Designing a nanobody against an archaeal NrdH-redoxin

The target was an archaeal NrdH-redoxin, a small redox protein of the thioredoxin fold. Its binding site consisted mostly of loops, bordered by helices and a strand.

Target sequence: MTRVVVYTAPNSEWCEKVKQFLKENDIRFDEVDLSKEPERIRELEQKSGQRGVPVIDVDGVIVVGFDEEKLIKALHL

Starting nanobody: EVQLLESGGGLVQPGGSLRLSCAASGRTESISLTGWFRQAPGKGREFVATIFLPGGTAYYGDSVKGRFTISRDNSKNTAYLQMNSLRAEDTAVYYCAAFNWEQQPGQIRLLYLYWGQGTQVTVSS

Computed backbone of the complex, before any changes:
Amino acid sequence: MTRVVVYTAPNSEWCEKVKQFLKENDIRFDEVDLSKEPERIRELEQKSGQRGVPVIDVDGVIVVGFDEEKLIKALHL
Amino acid sequence: EVQLLESGGGLVQPGGSLRLSCAASGRTESISLTGWFRQAPGKGREFVATIFLPGGTAYYGDSVKGRFTISRDNSKNTAYLQMNSLRAEDTAVYYCAAFNWEQQPGQIRLLYLYWGQGTQVTVSS
């Protein structure tokens, strides 16, 4: 089973677009809202090398931003 | 370059109310949201509430939803946490936090996160 984690912040149209894309393709994911769990900002930096969101971790494959092409490839869609 | 000062903590009986204040000073124009977090002895920091600028959209932790209300007075650069129906498990140091999320192509980026020094809330009979 593919594990998908999405790092987000509230009030971001890009984060909403990622979540909508995943829902439309029936992909389950865990959401990490960095405004609610700021201690996990370090985790985001370690995985992606930067502090921007959204970031999607698909079984260790890191997609920065809403990049539909990379998401399709990582998710085998 | 942003300073946050919490106030309004104290000792209160179960069922009582308190209102916390978080006054921001310095370069406050860059703050995109303000939040409250709390830490009880021997526990990790827990999310309590956030409020966004502009628009004032608020979000709450499950343990406080329905009892606490976050609000903001933009003219005073001050956020408030109204705490009603207080319980012993609400006892903690309450911290104000201010987030600077910057819009960028394809993302929003956290530039800065500021914390206050905390204010003690004790709920005891």

All structures and binding outcomes described here were computational predictions, not measured results. Residues are numbered sequentially along each chain, without an antibody numbering scheme.

In the starting model, the binder's CDR2 met target P10 and N11, while its framework covered target K36 and P38. CDR3 reached target S35 and formed backbone hydrogen bonds with target R51 and V53. Each candidate was made from, and compared with, the best design so far, called the baseline.

The first substitution, Q107M, replaced a CDR3 glutamine that rested against target G52. It was favored by the calculation. Methionine lightly brushed target W14, Q50, G52, V53, P54 and V64, and binder R109 gained a hydrogen bond to target Q50. A flexible, nonpolar chain probably suited this largely hydrophobic patch better than an amide. This candidate became the baseline.

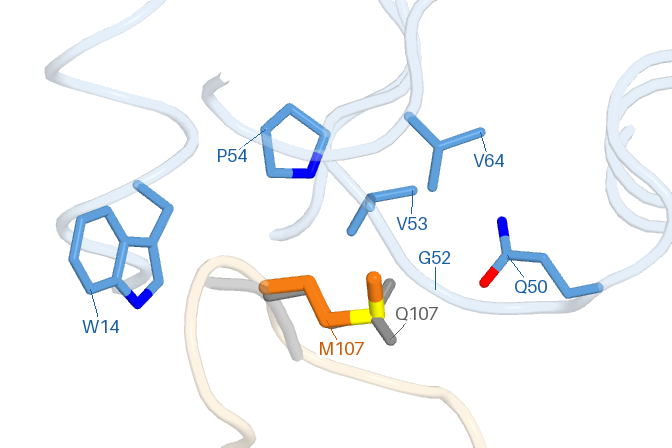
Q107M near target W14, G52, P54 and V64, with the old side chain gray, the new one orange and target residues blue. Each close-up shows one of several predicted models, with close polar atoms joined by dashes; the text counts only contacts that most of the models share.

L110F altered a CDR3 leucine that lay against target I41 and R51 and made the backbone hydrogen bond to R51. The candidate scored below the baseline. Phenylalanine kept that bond and reached target A9, L34 and V53, but binder W101 lost its contacts with L34 and V53 and its hydrogen bond to target S35. The ring apparently competed with W101 for space.

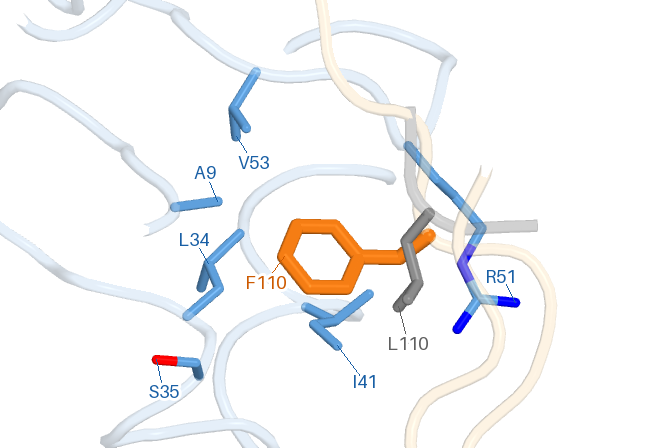
L110F among target A9, L34, I41, R51 and V53.

Binder L113, also in CDR3, only grazed target P38 and I41. Its isomeric replacement, L113I, was predicted to be deleterious. Isoleucine sat more firmly on P38, but hydrogen bonds from binder W101, G106 and R109 to target S35, F66 and Q50, respectively, disappeared. Tighter contact here may have shifted the rest of the loop.

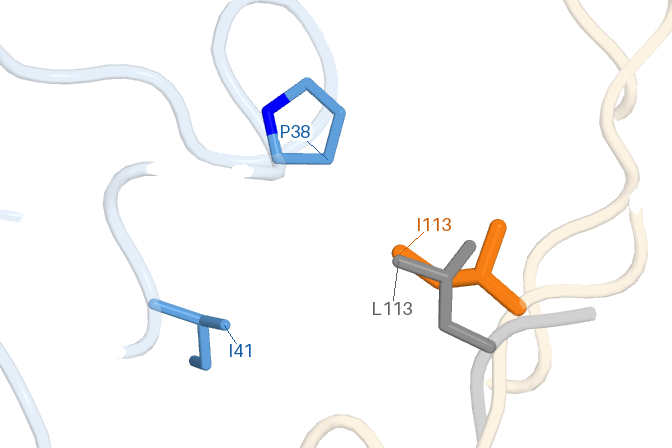
L113I beside target P38 and I41.

F99R put a charge in place of the CDR3 ring lying against target S35 and P38. The calculation strongly disfavored it. No reliable binding arrangement emerged, so the new contacts could not be read. Arginine was presumably a poor substitute for a hydrophobic ring on this uncharged patch.

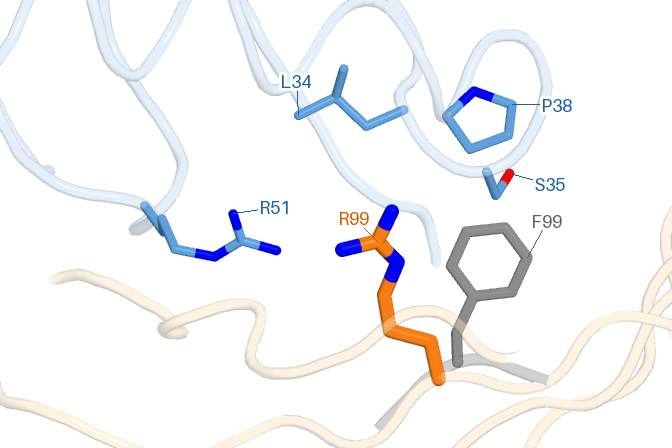
F99R with target L34, S35, P38 and R51.

In CDR2, T57N changed a threonine that had no persistent contact with the target. The substitution was predicted to be neutral. Asparagine made no lasting contact either, as might be expected of a polar exchange away from the interface, and threonine was retained.

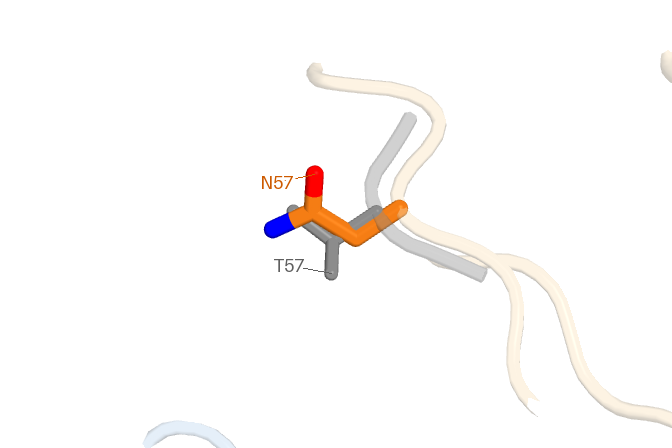
T57N, with no target residue near enough to be drawn.

L110R introduced arginine where the binder's leucine met target I41 and R51. This candidate underperformed badly in silico, and the complex could not be modelled with confidence. A positive charge between a hydrophobic side chain and another arginine was probably hard to accommodate.

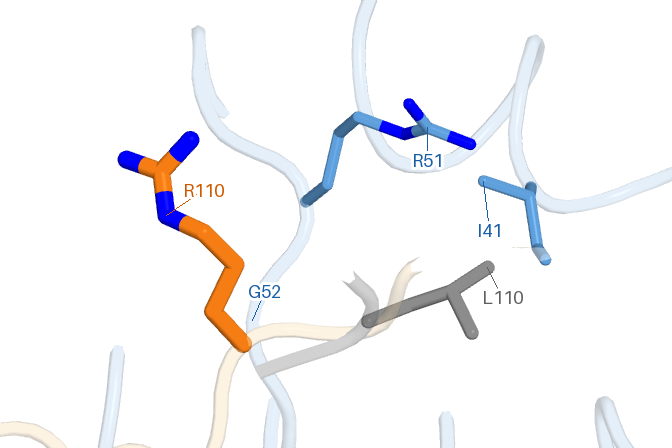
L110R with target I41, R51 and G52.

M107W enlarged the binder methionine that skimmed the patch around target W14 and P54. It was predicted to be very harmful. Tryptophan itself made only light contacts, while binder W101 lost target S35 and V53, and binder G106 lost its backbone bond to target F66. The rigid ring system seemed to disturb CDR3 without finding a pocket.

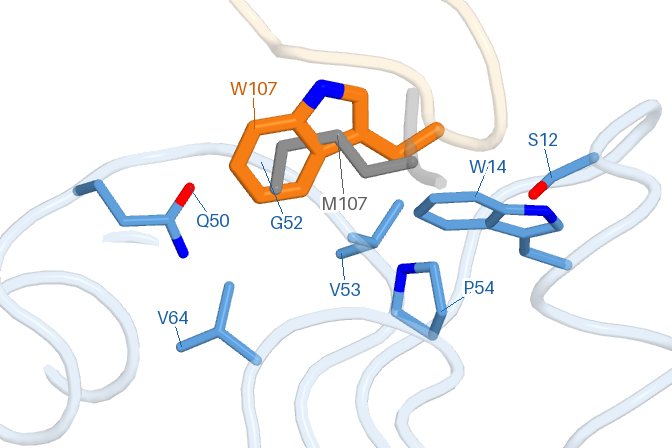
M107W near target W14, G52, V53 and P54.

Binder T50, in CDR2, made only glancing contact with target S35. The T50I candidate scored about level with the baseline. Isoleucine brushed target P10 as well, but probably buried too little surface to matter, and it was not adopted.

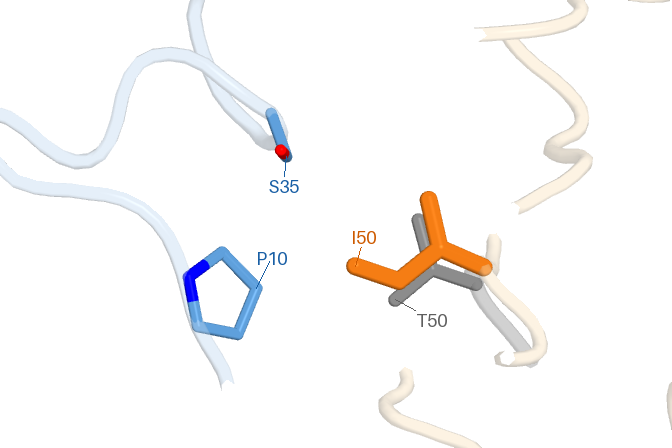
T50I beside target P10 and S35.

In CDR1, L33I replaced a leucine in light contact with target P10 and S35. The calculation disfavored it. Isoleucine touched the same residues, yet the bonds from binder W101 to target S35 and from binder G106 to target F66 were lost. Leucine's shape may have helped to support CDR3.

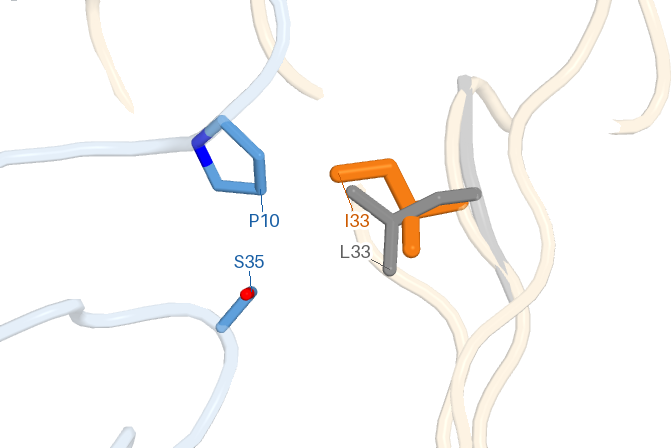
L33I beside target P10 and S35.

F52L reduced the size of the CDR2 side chain that pressed against target P10 and N11. It was predicted to be beneficial. Leucine preserved both contacts, and binder Q103 gained a hydrogen bond to the backbone of N11, although the bond from binder G106 to target F66 was lost. The smaller residue may have let CDR3 settle closer to N11. The baseline now carried Q107M+F52L.

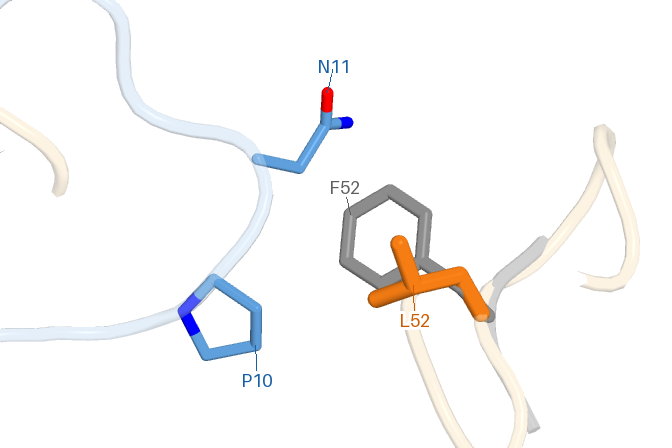
F52L against target P10 and N11.

F99I exchanged the binder's ring on target S35 and P38 for a shorter, branched side chain. The candidate scored far below the new baseline. Isoleucine scarcely reached target L34, S35 and P38, and binder W101 lost its hold on target S35 and V53. Together with the arginine result, this suggested that the position needed phenylalanine's size and flat shape as well as its hydrophobicity.

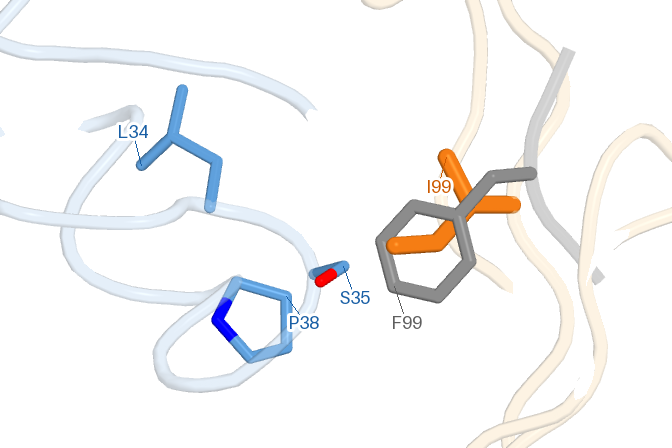
F99I near target L34, S35 and P38.

Binder W101 lay against target A9, L34 and V53 and hydrogen-bonded to target S35. W101L underperformed in silico. Leucine only brushed target A9 and P10, and binder L52 lost contact with target N11. Leucine has neither the breadth of an indole nor its NH donor, and either loss could have contributed.

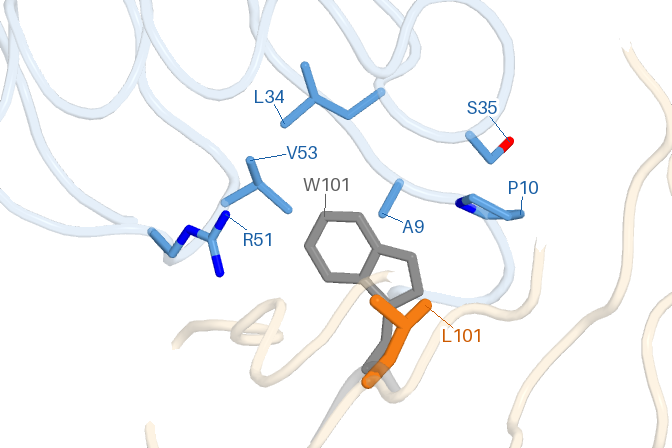
W101L among target A9, P10, L34, S35 and V53.

M107F placed a phenyl ring where the binder's methionine had spread light contacts from target W14 to V64. It was predicted to be harmful. Phenylalanine rested on target G52, with no notable changes elsewhere. The contacts explained little, although both aromatic substitutions were consistent with a need for flexibility here.

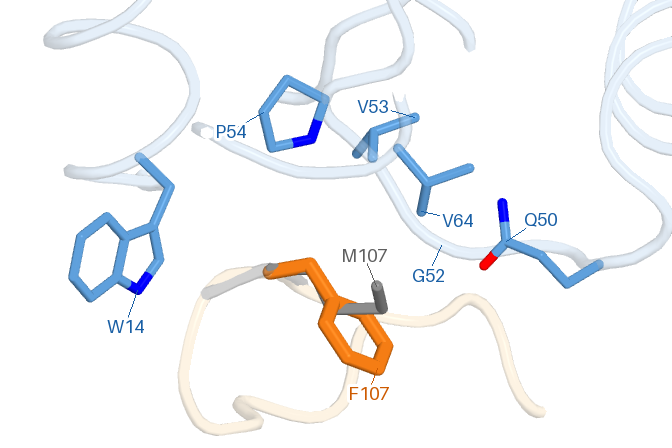
M107F near target W14, G52, P54 and V64.

L33F enlarged the CDR1 leucine, which in this baseline sat against target S35. The substitution was disfavored by the calculation. The ring contacted both target P10 and S35, but the hydrogen bonds from binder W101 to S35 and from binder Q103 to target N11 were lost. Like isoleucine, it may have fitted poorly beside CDR3.

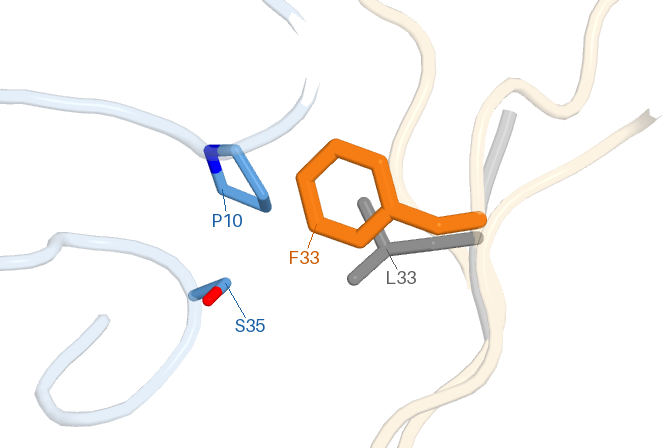
L33F beside target P10 and S35.

L110W put the largest side chain in place of the binder leucine on target I41 and R51. It scored well below the baseline. Tryptophan spread across target A9, P10, L34, S35, I41 and V53, while binder W101 lost A9, L34 and its bond to S35. As with phenylalanine, the added contact appeared to come at a neighbor's expense.

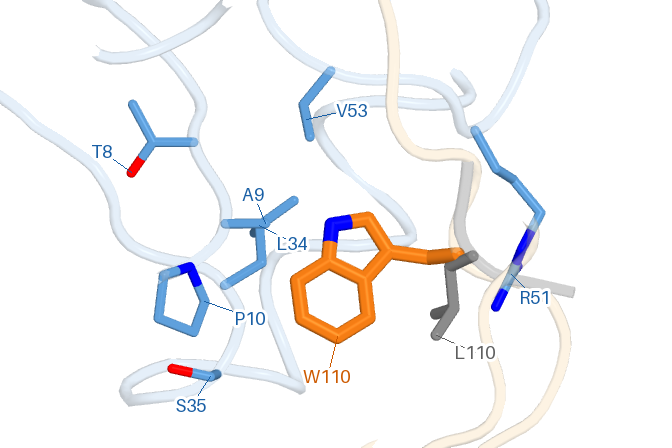
L110W among target A9, P10, L34, S35, R51 and V53.

In CDR2, Y59W replaced a tyrosine that lay on target P10. It was predicted to be harmless but no improvement. Tryptophan also lay on P10; binder G106 regained its bond to target F66, while binder L52 lost contact with P10. Either ring apparently served against the proline, and tyrosine stayed.

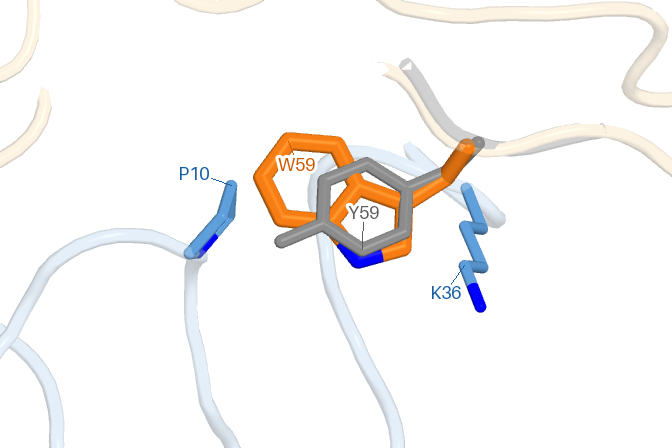
Y59W with target P10 and K36.

L113F added bulk to the binder leucine that grazed target P38 and I41. The substitution was predicted to be strongly deleterious. Phenylalanine pressed on P38 and binder L111 gained a hydrogen bond to target R51, but binder W101 lost its bond to target S35. The pattern resembled that of isoleucine, again suggesting a displaced loop.

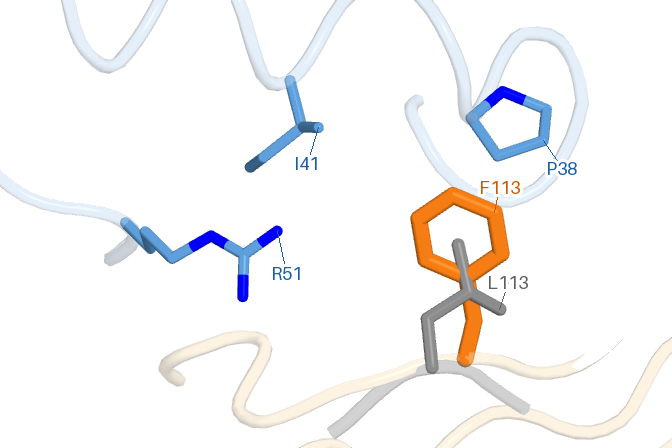
L113F near target P38, I41 and R51.

L110A trimmed the binder leucine on target I41 and R51 to a methyl group. The calculation heavily disfavored it. Alanine made only faint contact with R51, without the backbone bond, and binder W101 lost target S35 and V53. Since larger and charged residues had also fared worse, leucine probably filled this space without crowding it.

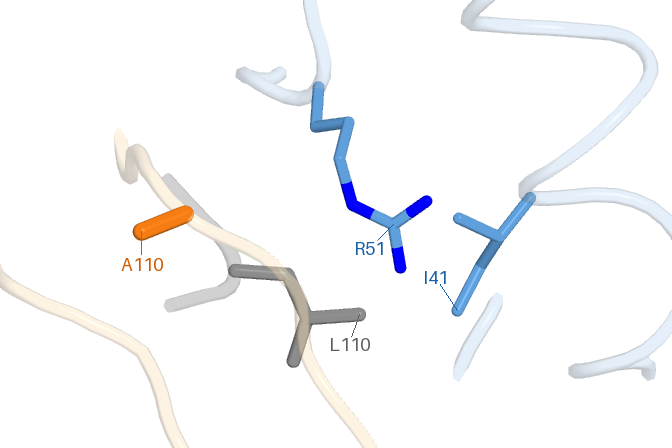
L110A beside target I41 and R51.

The best design overall was Q107M+F52L. It scored far above the starting nanobody, and its interface was predicted with confidence.

Final nanobody: EVQLLESGGGLVQPGGSLRLSCAASGRTESISLTGWFRQAPGKGREFVATILLPGGTAYYGDSVKGRFTISRDNSKNTAYLQMNSLRAEDTAVYYCAAFNWEQQPGMIRLLYLYWGQGTQVTVSS

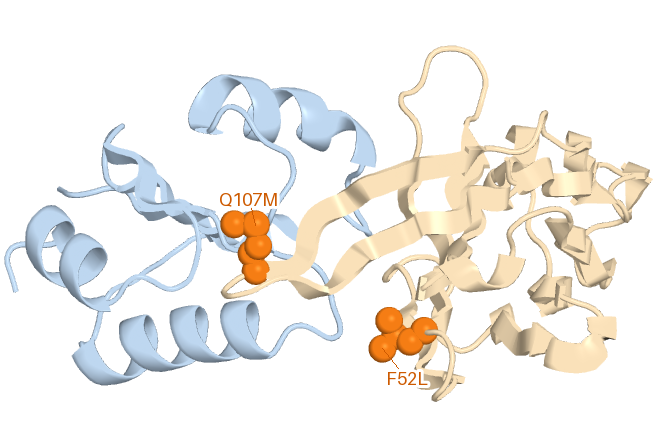
The final complex, with the target pale blue, the binder pale orange and the side chains that differ from the start shown as orange spheres.

Against this target, the predictions favored an interface carried mainly by the binder's CDR3: phenylalanine at 99 on target S35 and P38, tryptophan at 101 on target A9, L34 and V53, and leucine at 110 on target I41 and R51. Binder I108 and L110 supplied backbone hydrogen bonds, while binder Q103 and R109 bonded to target N11 and Q50. Framework residues F37, F47 and W115 covered target K36 and P38 but were not varied.

Around this core, the calculation preferred flexible methionine at binder position 107 and leucine at 33, 52 and 113, and was indifferent to the substitutions tried at 50, 57 and 59. It disfavored positive charge or smaller side chains at 99 and 110, leucine at 101, isoleucine at 33 and 113, and aromatic bulk at 33, 107, 110 and 113. Extra contact at one position was often accompanied by a worse prediction, especially when binder W101 lost its hydrogen bond to target S35.